Student: The target is an ABM domain-containing protein: MNPIAQTPQPPYYAVIFVSERTEDDTDYGKMADKMVELASLQDGFLGIESARDEGVGITVSYWTSPEAIQQWKDHAAHQVAQQRGKKEWYKRFALRVCKVERDAFFEI

The starting design is a 72-residue minibinder: QEFESPAEANEYYTENYTEDELDELAREARRAGDKEMAFILTLSAIVVDAIQNGLGSREEILRAVRGSFQRF

A model of the two together, with the target as the first chain:
């Protein structure tokens, strides 16, 4: 899988999710993988990028519209996964919704 | 297996398969290009995880995710 999302020409939207996790996060990766699979099946999904270091994670998902973002936010399965995370995996997190107006790609 | 609705399929899979089995079946459906089945199986694995980890009863969790099928 390409670690850099192949997004279309702007404008498009990004959701930035930054989390600090608890010490007991052994099942987190399996749920995160399922969330990526569900998100990739949503109308308006354009791609996803993540990086994790011990205890901190950053995930950026890309969407065609604010309406697609709202639909994913309201998705019942996504809400169940967030409930699990708030109970067991996250100490704190921040979520930011952004419009991407310009982008640039570089490759050797 | 033939089901009248995605929700009926979700109930069947959550009752009859483990989370790991559902994850594998979902990967197979995705590789085959079967988006509806990949969605149902992934959702079913999430429901099994939620039940096993005490987020609610089977009935409560299945009810909570039922809205996810409106697009299929």
């Amino acid at each position: 899988m390409n670690p850099i999302a192949q997004t279309p020409q702007p404008p498009y939207y990004a959701v930035i999710f930054v989390s600090e996790r608890t010490e007991d996060d052994t099942d987190y990766g399996k749920m995160a993988d399922k969330m990526v699979e569900l998100a990739s099946l949503q109308d308006g999904f354009l791609g996803i990028e993540s990086a994790r270091d011990e205890g901190v994670g950053i995930t950026v998902s890309y969407w065609t519209s604010p309406e697609a973002i709202q639909q994913w936010k309201d998705h019942a399965a996504h809400q169940v996964a967030q409930q699990r995370g708030k109970k067991e995996w996250y100490k704190r997190f921040a979520l930011r919704v952004c419009k991407v107006e310009r982008d640039a790609f570089f490759e050797i | 297996q033939e089901f009248e609705s995605p929700a009926e399929a979700n109930e069947y899979y959550t009752e009859n398969y483990t989370e790991d089995e559902l994850d594998e079946l979902a990967r197979e459906a995705r590789r085959a290009g079967d988006k509806e089945m990949a969605f149902i199986l992934t959702l079913s694995a999430i429901v099994v995880d939620a039940i096993q980890n005490g987020l609610g009863s089977r009935e409560e969790i299945l009810r909570a995710v039922r809205g996810s099928f409106q697009r299929f």

Where do they meet?

Tutor: The structures here are computed, and every effect on binding is a prediction, not a measurement. The binder's third helix lays Phe39, Thr42 and Ile46 across a largely hydrophobic patch that includes target Met31, Met35, Leu38 and Leu41. Around it, binder Glu19 and Asp23 pair with target Lys34, Asp20 with target Lys30, and Asp49 with target Arg84. Each step is compared with the best design so far, the parent sequence.

Student: Does the E19A, A45I, A64L variant show enhanced affinity?

Tutor: No, predicted affinity is diminished, and no reliable binding mode emerges. Ala19 cannot keep the salt bridge to target Lys34, and isoleucine may crowd that same lysine where Ala45 rested. Ala64 only grazed target Ala76. No single change can be blamed.

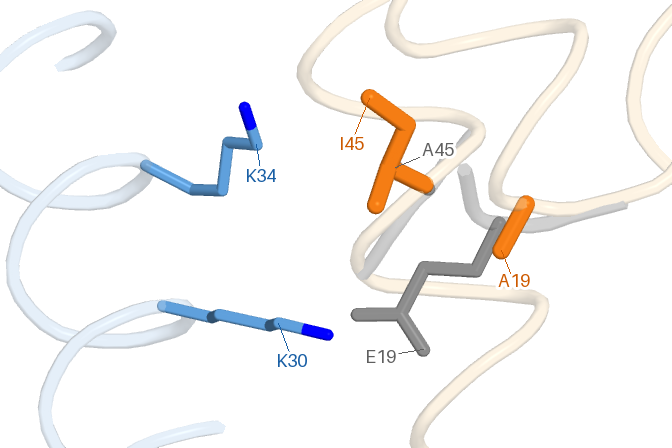
E19A and A45I near target Lys30 and Lys34, with old side chains gray, new ones orange and target residues blue. Each close-up shows one of several predicted models, with close polar atoms joined by dashes; the discussion ignores those that don't recur across predictions.

Student: Is this binder improved by N53H?

Tutor: It appears not; predicted binding barely changes. At the end of helix 3, histidine does what asparagine did, lying against target Arg84, hydrogen bonding to it and keeping a backbone hydrogen bond with target Lys87. The parent sequence stays.

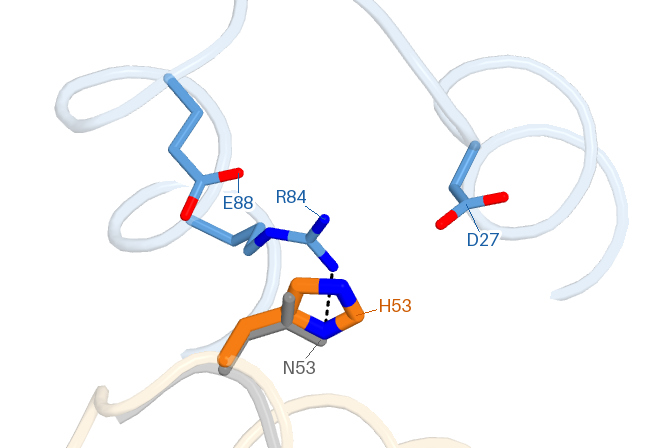
N53H with target Asp27, Arg84 and Glu88.

Student: Assess whether D23P, D49L, N53M and G54K together gain or lose affinity.

Tutor: They are predicted to lose a great deal, leaving the binder's placement uncertain. The side chains that bonded to target Lys34 and Arg84 from positions 23, 49 and 53 are gone. Proline may also distort helix 2, and lysine replaces a loop glycine beside target Lys87.

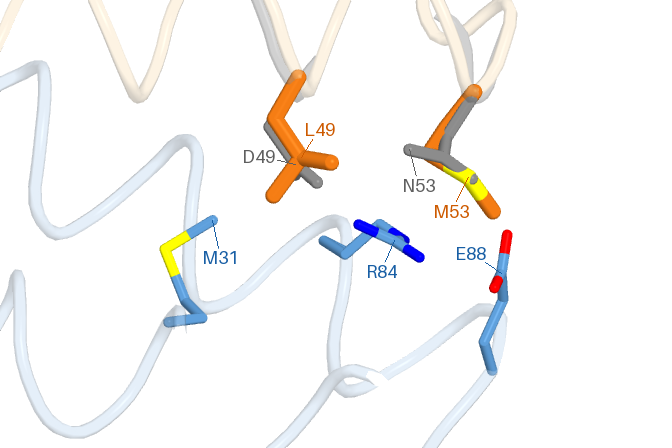
N53M and D49L laid onto the parent's pose, with target Met31, Arg84 and Glu88.

Student: Is R71K likely to hurt the interaction?

Tutor: No, the modeled interaction stays about the same. In the binder's tail, arginine rested against target Gln71, while lysine forms a salt bridge with target Asp43. The trade is not kept.

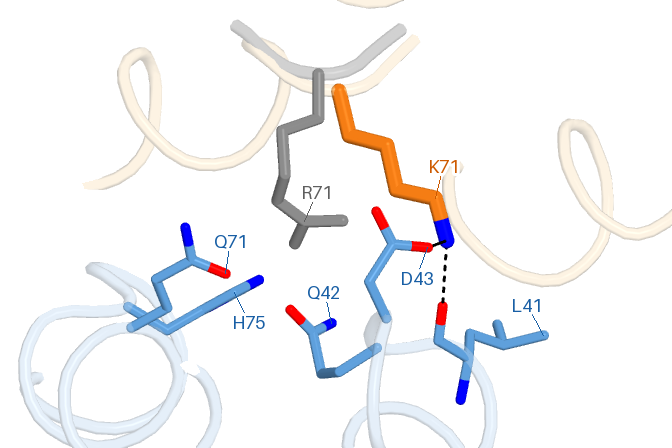
R71K with target Asp43, Gln71 and His75.

Student: Describe the binding consequence of N53H, A64L, V65T and S68A.

Tutor: None, to judge by the prediction. His53 preserves the existing contacts, and positions 64 and 65 in helix 4 still only brush the target. Ala68 gives up serine's hydrogen bonds to target His75 and the Ala77 backbone, which suggests they are dispensable. These changes are set aside.

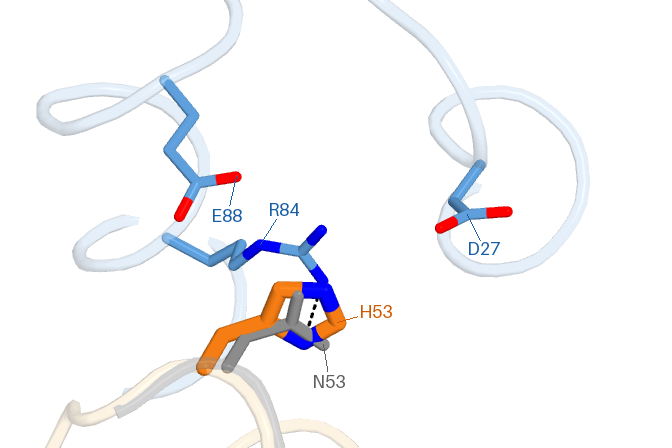
N53H beside target Asp27, Arg84 and Glu88.

Student: Do E19R, D20S, F39R and N53D enhance affinity over the parent sequence?

Tutor: No, computed affinity is greatly diminished, with no dependable arrangement. Two acids that paired with target Lys34 and Lys30 disappear, and arginine brings charge where Phe39 met target Leu38 and Leu41. Asp53 might suit target Arg84, but any benefit is hidden.

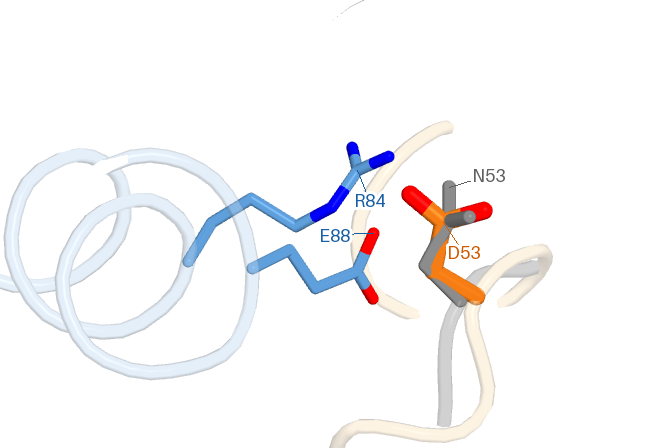
N53D laid onto the parent's pose, with target Arg84 and Glu88.

Student: Is the binder improved by E19D, D23S, D49L and L55P?

Tutor: It appears not; predicted binding worsens sharply, and the docking is unresolved. The acids facing target Lys34 are shortened or removed. Target Arg84 loses both its Asp49 partner and the neighboring Leu55. Weakened charge pairing is a plausible cause.

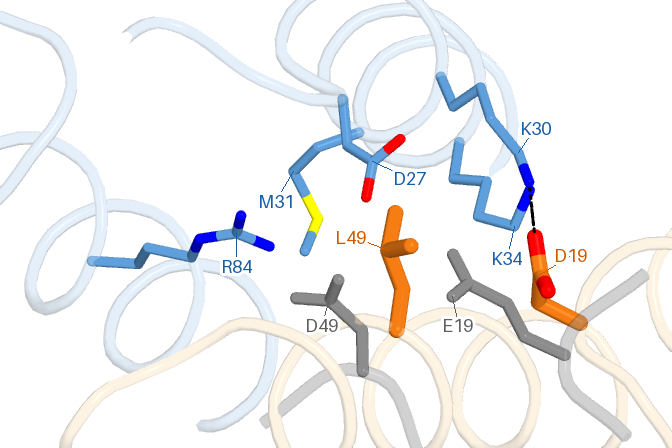
D49L and E19D with target Lys30, Met31, Lys34 and Arg84.

Student: Is the I46V variant likely to gain or lose affinity?

Tutor: It is predicted to gain, and becomes the parent sequence. In the middle of helix 3, valine still touches target Met31, Lys34 and Met35, but exchanges Leu38 for Ala77 and Val80. The smaller side chain may let the helix settle better between the target's helices, even though binder Ser68 loses its bond to the target Ala77 backbone.

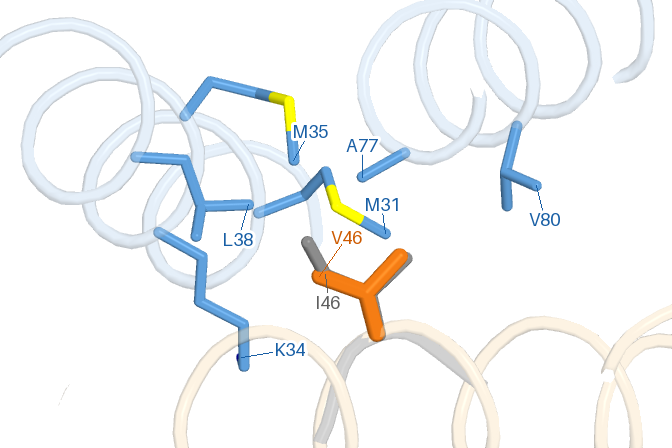
I46V among target Met31, Lys34, Met35, Leu38, Ala77 and Val80.

Student: Would K35M, L55Y and V65I hurt the interaction?

Tutor: Yes, they are expected to hurt it. Tyr55 trades target Gln83 for Lys87 and a hydrogen bond to Glu88, and Ile65 adds target Ala77. However, binder Met35 nearly loses the contact lysine had with target Leu41, and Asn53 loses its backbone bond with target Lys87. Those losses may outweigh the additions.

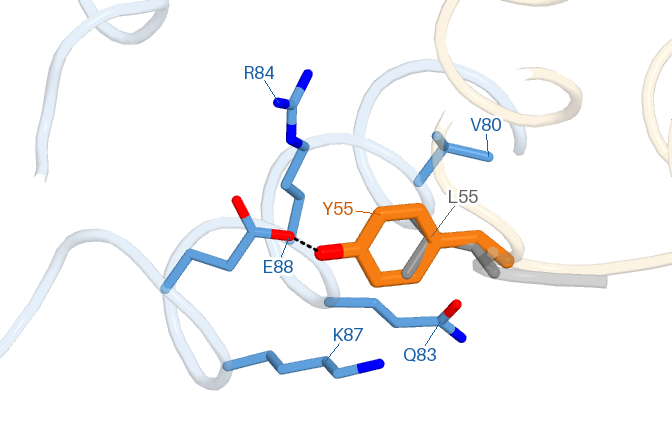
L55Y with target Gln83, Arg84, Lys87 and Glu88.

Student: What follows from D20Q, V46W and R71Q?

Tutor: Decline, predicted to be steep, with no trustworthy placement. Tryptophan is probably too large for valine's niche. The changes also remove the charges with which Asp20 paired to target Lys30 and, in this parent sequence, Arg71 to target Asp43.

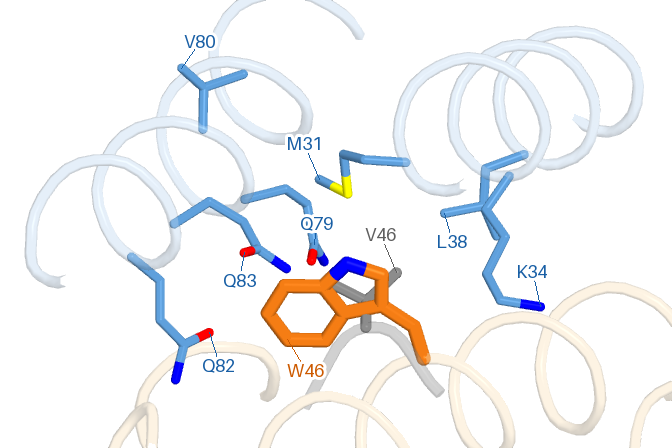
V46W with target Met31, Lys34, Leu38 and Val80.

Student: Does the D23L, R30K, L43N, A45L variant show enhanced affinity?

Tutor: No, predicted affinity is much diminished, and the complex is poorly defined. Leu23 cannot pair with target Lys34, and Leu45 may crowd it. Asn43 puts a polar group where leucine met target Ala77. R30K keeps the charge that faced target Glu37, so it seems the mildest change.

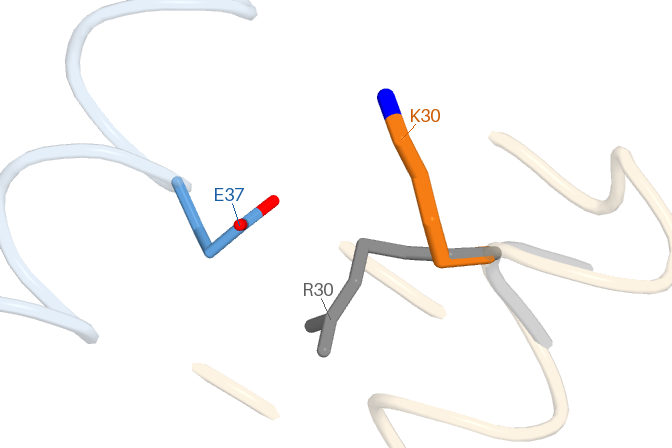
R30K laid onto the parent's pose, with target Glu37.

Student: Is the binder improved by G54A?

Tutor: It appears not; modeled binding worsens severely, with no convincing fit. Gly54 only skims target Lys87, so contacts do not explain this. Glycine may allow a turn after helix 3 that other residues strain, which would also fit the earlier variant containing G54K.

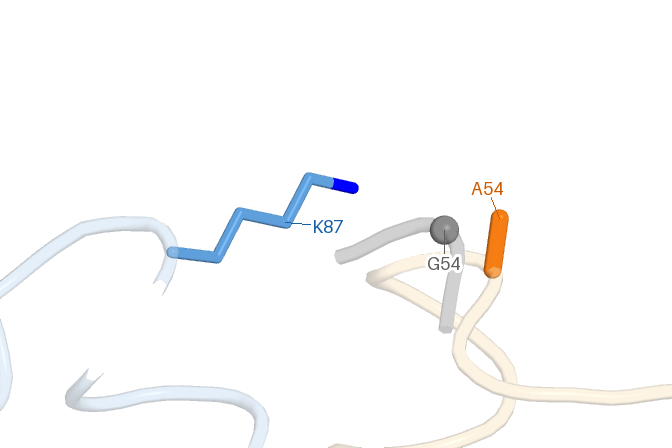
G54A beside target Lys87.

Student: Assess whether F39N gains or loses affinity.

Tutor: It is expected to lose affinity. The phenylalanine on helix 3 covers target Leu38 and Leu41, whereas asparagine reaches only Leu41. A small polar group is presumably a poor cover for these leucines. Binder Arg71 also loses its salt bridge to target Asp43.

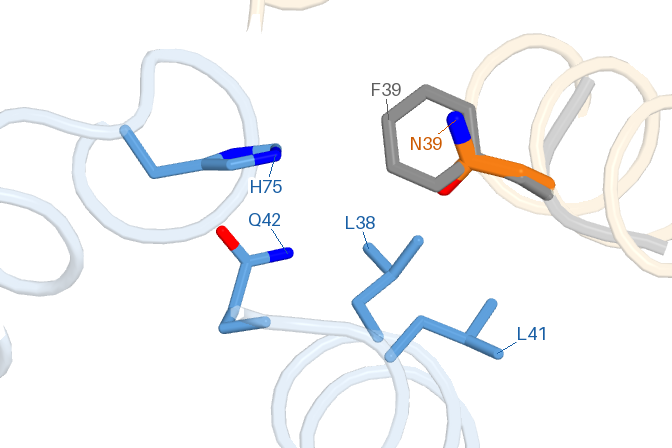
F39N with target Leu38, Leu41, Gln42 and His75.

Student: Are E2T, A38V and N53H likely to hurt the interaction?

Tutor: No, they are predicted to help, and all enter the parent sequence. Val38 on helix 3 reaches target Glu37, where alanine made no steady contact. Position 2 stays off the interface and His53 repeats asparagine's contacts, making valine the likeliest contributor, though it is not isolated. The gain comes despite binder Arg30 no longer nestling against Glu37 and Arg71 losing its bridge to target Asp43.

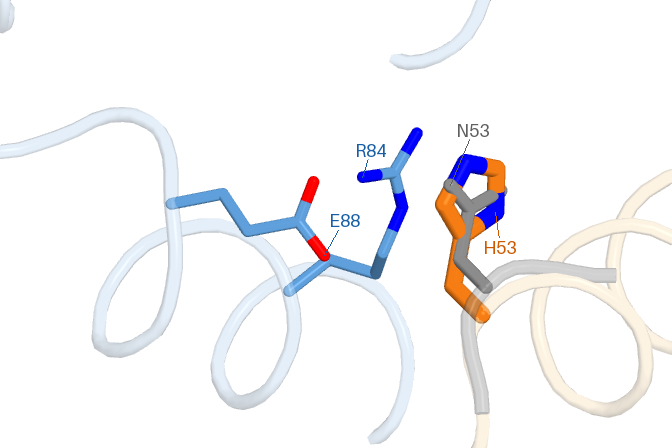
N53H with target Arg84 and Glu88.

Student: Give a verdict on the binding consequence of R71K in this background.

Tutor: None, as modeled. Arg71 now has no steady partner. Lysine hydrogen bonds to target Gln71, while binder Ala50 loses touch with target Val80. Arginine stays.

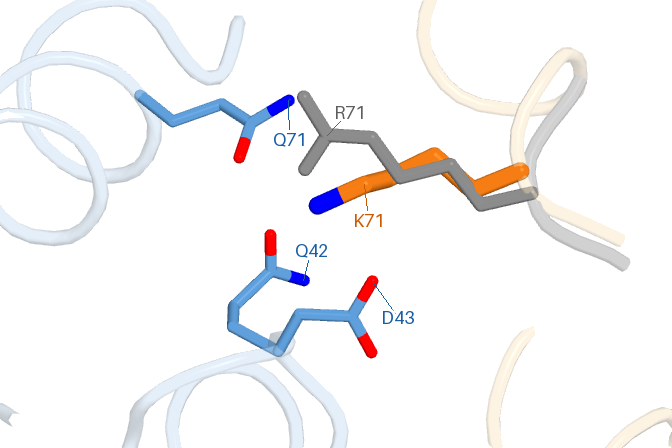
R71K with target Gln42, Asp43 and Gln71.

Student: Do H53N, L55E and R71M enhance affinity?

Tutor: No, computed affinity is diminished, and the binder sits differently. Position 53 loses target Arg84 and Lys87. Position 55 leaves target Gln83 and Arg84, and its new acid lies near the like-charged Asp27. Met71 finds target Phe17, Ala32 and Met35. Since Asn53 suited the original arrangement, the other changes are likelier causes.

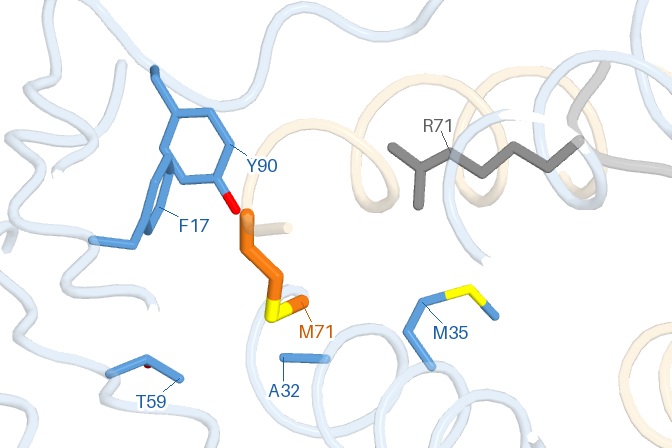
R71M with target Phe17, Ala32 and Met35, the old binder laid onto the new pose.

Student: Is the binder improved by I61L, V65T, G67P and S68L?

Tutor: It appears so in the prediction, and these helix 4 changes are kept. Leu68 lies against target His75 in place of serine's hydrogen bond, and Arg71 regains its bridge to target Asp43. Leu61 grazes target Val80, Thr65 eases away from target Ala76, and Pro67 has no steady contact. Covering the histidine ring may help, but the credit cannot be divided.

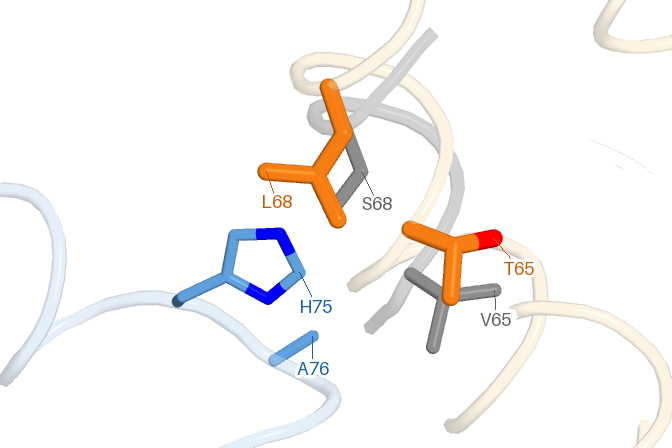
S68L and V65T with target His75 and Ala76.

Student: Which design is best overall?

Tutor: That one, predicted to bind far better than the start. It carries E2T, A38V, I46V, N53H, I61L, V65T, G67P and S68L: QTFESPAEANEYYTENYTEDELDELAREARRAGDKEMVFILTLSAVVVDAIQHGLGSREELLRATRPLFQRF

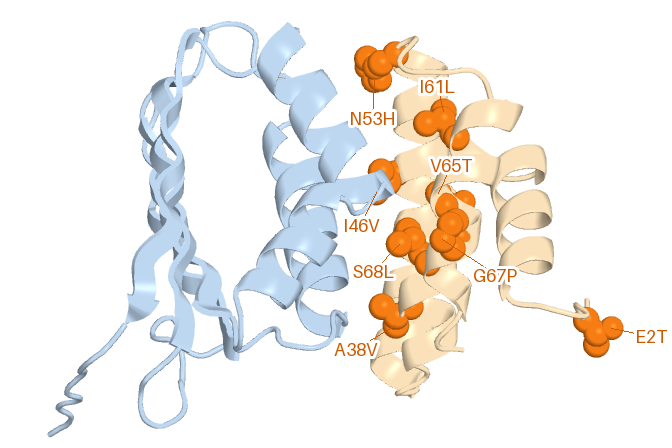
The final complex, with the target pale blue, the binder pale orange and side chains that differ from the start as orange spheres.

Student: What does this target want from a binder?

Tutor: The predictions favor a closely fitted hydrophobic center on helix 3: a large nonpolar residue such as Phe39 over target Leu38 and Leu41, a compact Val46 amid target Met31, Met35, Ala77 and Val80, and probably a small residue at 45. Around it they favor acids at 19, 20, 23 and 49 for target Lys30, Lys34 and Arg84, though that evidence comes from combined changes. So does the support for nonpolar Val38, Leu55 and Leu68. Position 53 accepts asparagine or histidine, and 71 arginine or lysine. The models argue against stripping the acids, putting bulk at 46, making 39 polar or replacing Gly54.